# Design review: a minibinder against a Mangrovimonas GNAT family N-acetyltransferase

Target N-acetyltransferase: MSKNSLPVLKTKRLLLRALKSEDWKMISFLRSDPKINEFVDRPKAETKEAALAFINKIINPVDGPPAQYWGICLRSKDSIIGTVCLWNFSEDRTQAELGYDLNYEFQGKGYMNECLNEILRFGFQYLNLKEISAMTHYNNVASMKLLERLGFLKEAKPFEEDPNLLIFRKSNPNAH

Starting minibinder, 64 residues: MSEAARELLKLSYGARFVRRLRREGADEELIEAVLEEYAKHPDPGRPSFRQVMAIYRRYERERR

Structure prediction before any mutation:
Amino acid sequence: MSKNSLPVLKTKRLLLRALKSEDWKMISFLRSDPKINEFVDRPKAETKEAALAFINKIINPVDGPPAQYWGICLRSKDSIIGTVCLWNFSEDRTQAELGYDLNYEFQGKGYMNECLNEILRFGFQYLNLKEISAMTHYNNVASMKLLERLGFLKEAKPFEEDPNLLIFRKSNPNAH
Amino acid sequence: MSEAARELLKLSYGARFVRRLRREGADEELIEAVLEEYAKHPDPGRPSFRQVMAIYRRYERERR
């Protein structure tokens, strides 16, 4: 698969693929639902037009290749149940931040753990990242437990620009 | 200011972006320009201070 296209990634139960315009209903839900966004403050996409605009920014960026942003599907299903991305790359592109969400109807089944293991493998082995970080609200116990299970280490100090956010980091186990 | 930039200012980080840019010495015209450019990018999880400051540094250099 060329560097100019987002690769399809597969796990035991999941398929991770590029977003498409048909995903707009779930994208609108994921970005706008108050329960899913309890610990995240980000622009809402409450209308079809707003959801399509978000998808378009992801798949047709103004001046570059597609973002590292996947819709999460169960195998053999075309509808997405969540999203996952690597974003906020450092200038030398050796560091990136992990972002993820999952429709709460699919939580508690190990799907995000399975998904993130594959994203970490992709980030470290294919993108050659030296480090992947994640930030989560200090009240988001589920996210903290997931990151700890995946081998992330919590920094002692919270994010300077928003002290409600804890910083988790994982170094590439194969970095030279 | 565009609607996208106005929506950004409604977020908890919007005021923090403005405060940070003012502390760096940006006037209101420069602040608006930075926010307009920032609003063109996807926002996958939360606003990025790294990206806002990168835009600011580029625009500041161009004004000198």

The site spans target strands bearing Tyr69, Cys85, Trp87 and Glu97, helices bearing Arg31 and Lys57, and loops around Asp41 and the acidic pair Glu161 and Asp162. The starting binder meets it mainly through helix 2, the loop after helix 3 and the start of helix 4. All structures and outcomes here are computed, and none is confirmed by experiment.

## 1. p.Leu11Ile, p.Gly45Trp and p.Gln51Met

Binder Leu11 rests on target Asp41, Arg42 and Pro43, loop residue Gly45 grazes target Val40 and Arg42, and Gln51 in helix 4 has no lasting partner. Together the mutations tighten the predicted grip, and this variant becomes the baseline.

Trp45 lies against target Val40, Arg42, Trp87, Gly99, Tyr100 and Asp101, while Ile11 keeps leucine's partners and Met51 stays free. The ring plausibly fills vacant space, though its contribution is not isolated.

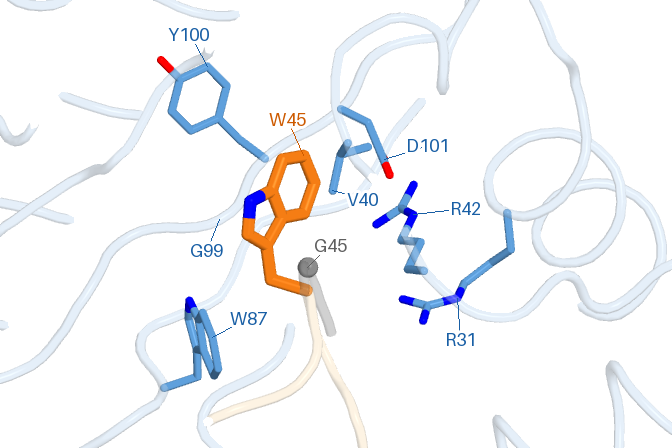
Mutation p.Gly45Trp, old residue gray and new orange, with target residues including Val40, Arg42, Trp87 and Tyr100 in blue. Here and below, any dashes link polar atoms that lie close in one sampled model; the text counts only contacts that most of the models share.

## 2. p.Ala39Val

Binder Ala39, in helix 3, hydrogen-bonds through its backbone to target Lys57. The computed effect on binding is favorable, and valine is carried forward.

That bond persists, and binder Pro42 now reaches target Pro61. The bulkier side chain may help position the following loop.

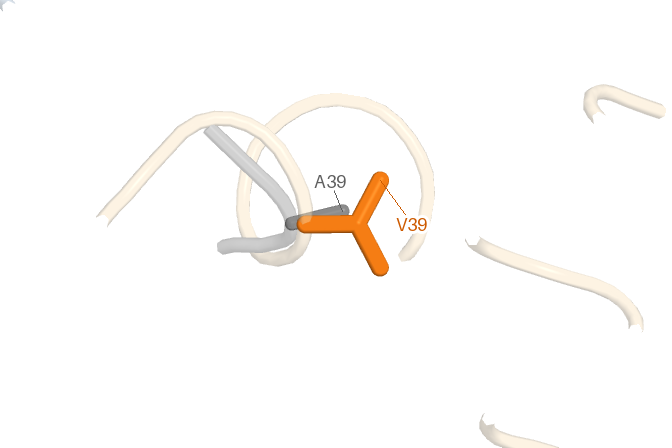
Mutation p.Ala39Val, with no target residue near enough to draw.

## 3. p.Tyr13Leu, p.Pro44His and p.Trp45Gly

Binder Tyr13 bridges target Asp41 and Asp162, Pro44 sits against target Ile58, Tyr69, Cys85 and Trp87, and Trp45 occupies the neighboring pocket. With these mutations, predicted affinity falls sharply, so the baseline stands.

Leu13 keeps only its backbone bond, His44 loses target Ile58, and Gly45 leaves the pocket nearly empty. Any of these losses could contribute.

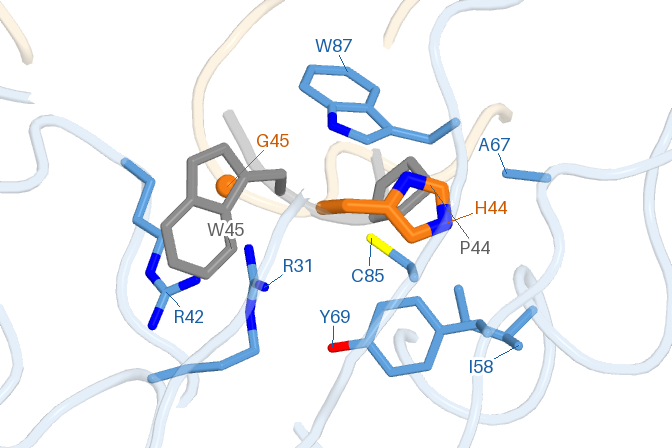
Mutations p.Pro44His and p.Trp45Gly among target Arg31, Ile58, Tyr69, Cys85 and Trp87.

## 4. p.Ile11Arg

Binder Ile11 lies along the target loop from Asp41 to Pro43. Arginine here is expected to make binding weaker and is not kept.

It forms a salt bridge with target Asp41, but the packing disappears, as do binder Ser12's hydrogen bonds to that aspartate. The charge pair apparently cannot replace a close fit.

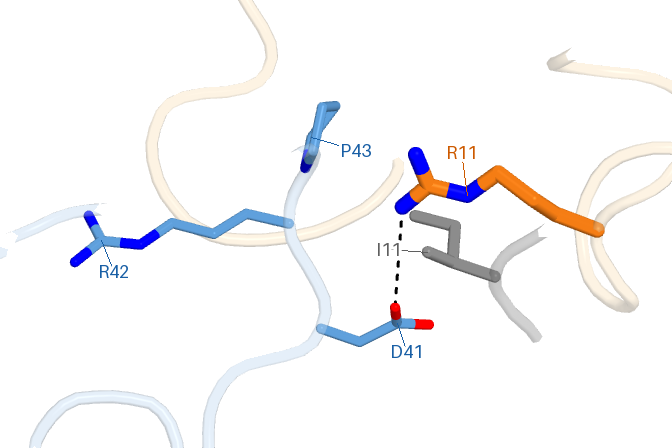
Mutation p.Ile11Arg beside target Asp41, Arg42 and Pro43.

## 5. p.Phe49Gln

Binder Phe49, in helix 4, leans on target Phe159 and Glu161. The binding prediction for glutamine is a loss, and phenylalanine stays.

Gln49 touches only the glutamate, suggesting that contact between the two aromatic rings matters.

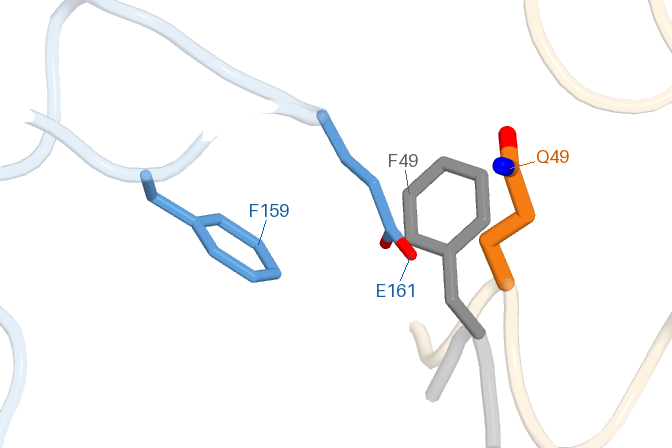
Mutation p.Phe49Gln beside target Phe159 and Glu161.

## 6. p.Ile11Tyr, p.Ser12Lys and p.Arg16Trp

Binder Ile11 and Ser12 hold the target's Asp41 loop, while Arg16 pairs with target Asp162 and bonds to the backbone of target Glu161. The variant is predicted to perform worse than the baseline and is dropped.

Tyr11 and Lys12 both lose target Asp41. Lys12 pairs with target Asp162 instead, and Trp16 touches the acidic loop without arginine's polar bonds. Disrupted anchoring on both loops is a likely cause.

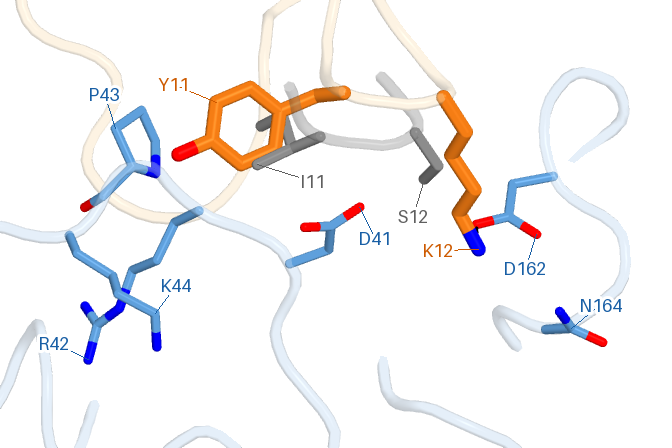
Mutations p.Ile11Tyr and p.Ser12Lys near target Asp41, Arg42, Pro43 and Asp162.

## 7. p.Lys40Leu

Binder Lys40, in helix 3, only brushes target Lys57 and Val62. Leucine leaves the modelled grip about as it is, and the baseline keeps lysine.

Leu40 is equally peripheral, which probably explains why removing the charge matters little.

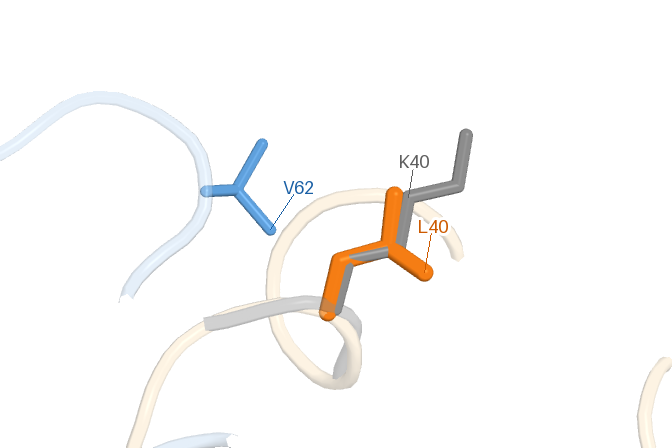
Mutation p.Lys40Leu near target Val62.

## 8. p.Asp43Ser

Binder loop residue Asp43 makes a backbone hydrogen bond to target Arg31. The predicted effect of serine is favorable, and it joins the baseline.

Ser43 keeps that bond, while the backbone of binder Trp45 switches from target Arg42 to Arg31. A small neutral residue may let the loop settle differently, but the contacts offer no clear explanation.

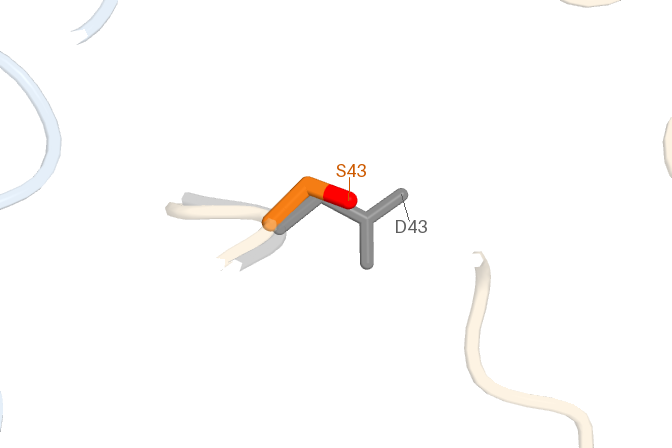
Mutation p.Asp43Ser, with no target residue close enough to show.

## 9. p.Phe49Pro

Binder Phe49 still contacts target Phe159 and Glu161. With proline in its place, computed affinity falls, and the mutation is discarded.

Like glutamine, proline keeps the glutamate contact and loses target Phe159, again pointing to aromatic packing. Binder Ser43 and Trp45 also lose their backbone bonds to target Arg31.

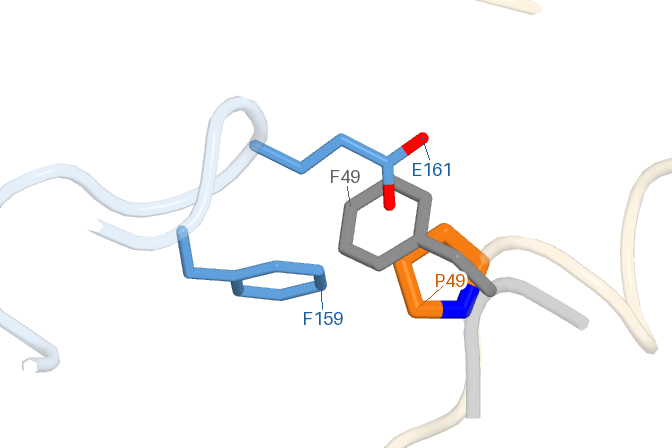
Mutation p.Phe49Pro beside target Phe159 and Glu161.

## 10. p.Pro42Leu, p.Phe49Ile and p.Arg50Gln

Binder Pro42 touches target Lys57, Ile58 and Pro61, Phe49 meets target Phe159 and Glu161, and Arg50 bonds to the target backbone at Asn88 and Phe89. These mutations are expected to weaken binding and are not adopted.

Leu42 rests on target Phe54 and Ile58, Ile49 scarcely reaches the target, and Gln50 bonds to target Glu161 instead. Helix 4 seems to lose its footing, though the loop change may share the blame.

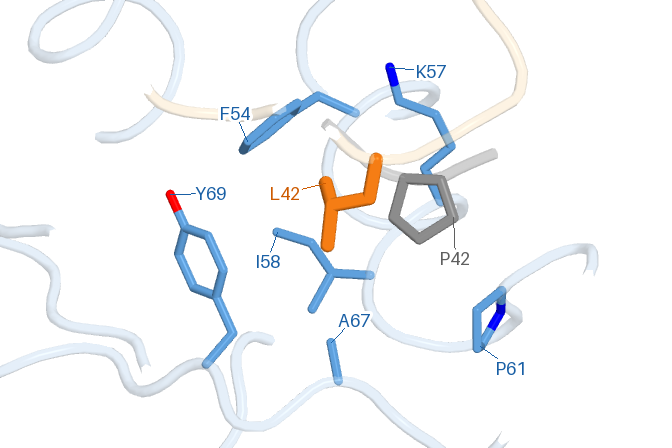
Mutation p.Pro42Leu among target Phe54, Lys57, Ile58 and Pro61.

## 11. p.Arg46Tyr

Binder loop residue Arg46 runs along target Trp87, Met135 and Leu165 and forms a salt bridge with target Glu97. The prediction is a large loss of binding, so arginine stays.

Tyr46 bonds to the backbone of target Phe39 and touches target Val40, but gives up the tryptophan and glutamate. This spot appears to need arginine's combination of a long packing surface and a positive tip.

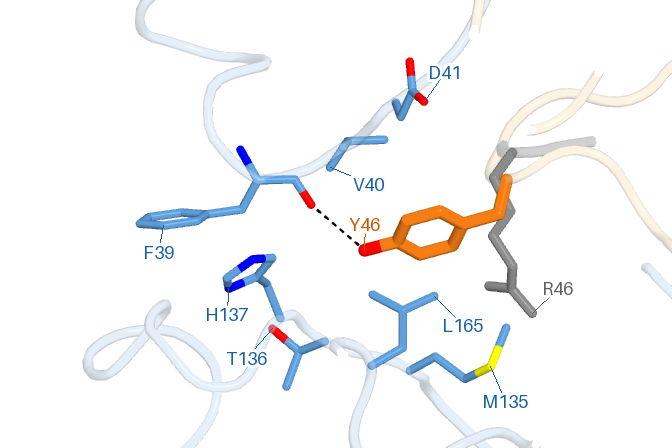
Mutation p.Arg46Tyr among target Phe39, Val40, Met135 and Leu165.

## 12. p.Ile11Leu

Binder Ile11, against target Asp41, Arg42 and Pro43, reverts to the starting residue. This variant is predicted to bind less well than the baseline and is set aside.

Leucine has the same partners, so the contacts do not explain the difference. Isoleucine's branching near the backbone may fit better, and may have contributed in variant 1.

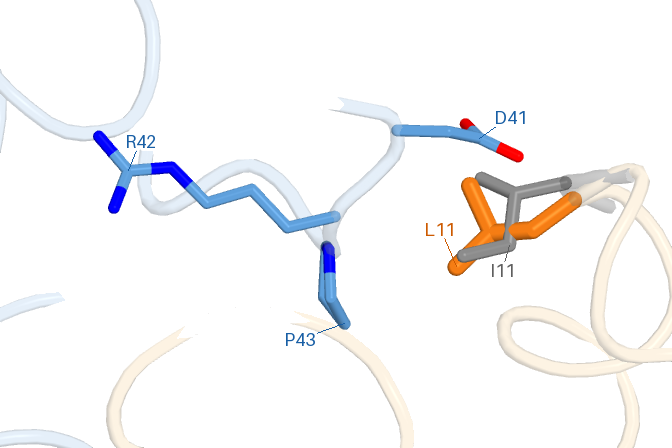
Mutation p.Ile11Leu beside target Asp41, Arg42 and Pro43.

## 13. p.Ala4Glu, p.Ser12Asp and p.Trp45Tyr

Binder Ala4 in helix 1 has no stable partner, Ser12 bonds through its backbone to target Asp41, and Trp45 fills the pocket by target Trp87. The mutations tighten the predicted grip, and all three enter the baseline.

Glu4 gains a salt bridge with target Lys57, and Tyr45 retains packing against target Val40, Trp87, Gly99 and Tyr100. Asp12 keeps the backbone bond but brings a like charge near target Asp41. The new bridge could help, yet no mutation can be credited alone.

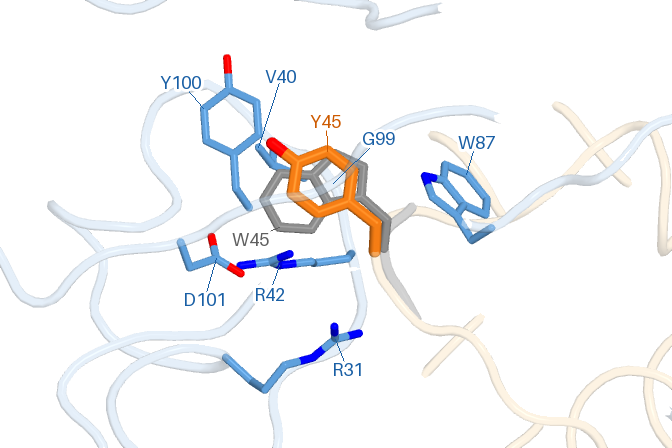
Mutation p.Trp45Tyr among target Val40, Trp87, Gly99 and Tyr100.

## 14. p.Ile11Leu, p.Asp12Ser and p.Tyr45Gly

Binder Ile11 and Asp12, on the target's Asp41 loop, and Tyr45, in the pocket, all revert to their starting residues. The computed effect on binding is strongly detrimental, and the baseline holds.

Ser12 regains a side-chain bond to target Asp41, but Gly45 hardly meets the pocket walls. The missing ring probably compounds the penalty already seen for Leu11.

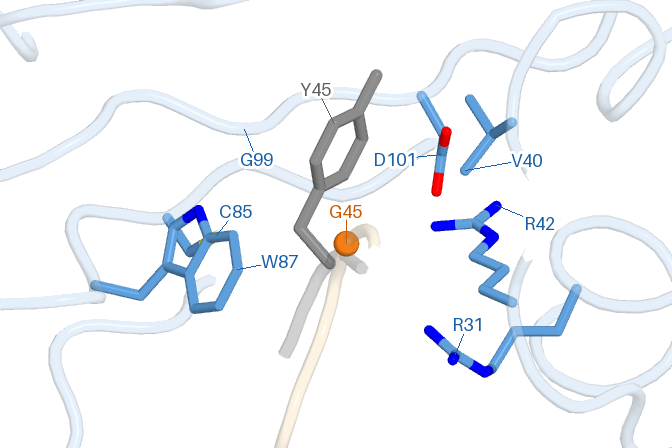
Mutation p.Tyr45Gly among target Val40, Arg42, Trp87 and Gly99.

## 15. p.Pro44Lys

Binder Pro44 nestles against target Ile58, Tyr69, Cys85 and Trp87. With lysine there, predicted affinity drops steeply, and proline is retained.

Lys44 keeps the backbone bond to target Arg31 but none of the packing. A flexible, charged chain seems poorly suited to a largely nonpolar patch that accommodates a compact ring.

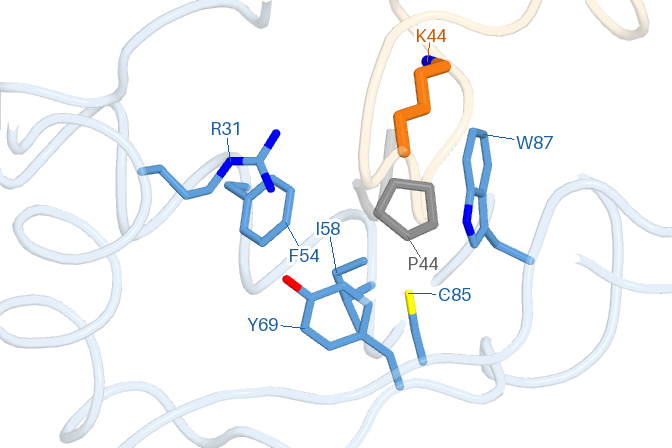
Mutation p.Pro44Lys among target Arg31, Ile58, Tyr69, Cys85 and Trp87.

## 16. p.Ile11Gln, p.Pro44Phe and p.Tyr45Gly

Binder Ile11 covers the target's Asp41 loop, while Pro44 and Tyr45 both pack around target Trp87. Replacing all three is expected to make binding much weaker, and the baseline is unchanged.

Gln11 loses steady contact and Gly45 vacates the pocket. Phe44 keeps proline's packing partners and adds target Ala67, but loses the bond to target Arg31. Covering that patch apparently cannot offset the combined losses.

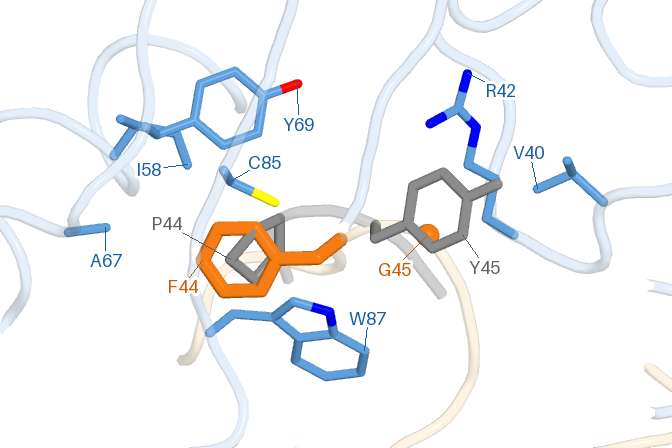
Mutations p.Pro44Phe and p.Tyr45Gly among target Val40, Ile58, Ala67, Tyr69 and Trp87.

## The resulting design and what the target wants

Variant 13 is the best overall and is predicted to bind far better than the start. It carries p.Ala4Glu, p.Leu11Ile, p.Ser12Asp, p.Ala39Val, p.Asp43Ser, p.Gly45Tyr and p.Gln51Met.

Final minibinder: MSEEARELLKIDYGARFVRRLRREGADEELIEAVLEEYVKHPSPYRPSFRMVMAIYRRYERERR

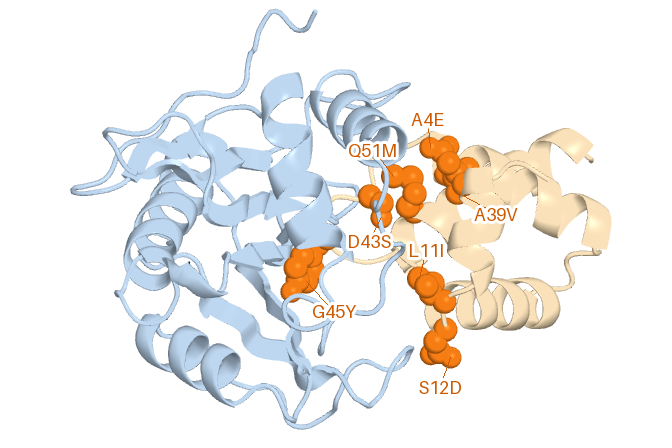
The final complex, with the target pale blue, the binder pale orange and side chains that differ from the start as orange spheres.

The predictions favor a binder loop gathered around target Trp87: proline at 44 on the nonpolar patch, tyrosine or tryptophan at 45 in the pocket, and arginine at 46 reaching target Glu97. Single mutations support positions 44 and 46, whereas the case for 45 rests on combined changes.

Around this core, they favor isoleucine at binder position 11, valine at 39, serine at 43 and phenylalanine at 49 against target Phe159. Binder Tyr13, Arg16 and Arg20 engage the target's acidic loop, Arg50 bonds to target backbone, and Glu4 pairs with target Lys57, though none is tested alone.

The predictions argue against glycine at 45, lysine at 44, tyrosine at 46, losing the aromatic ring at 49, and trading the close packing at 11 for a salt bridge.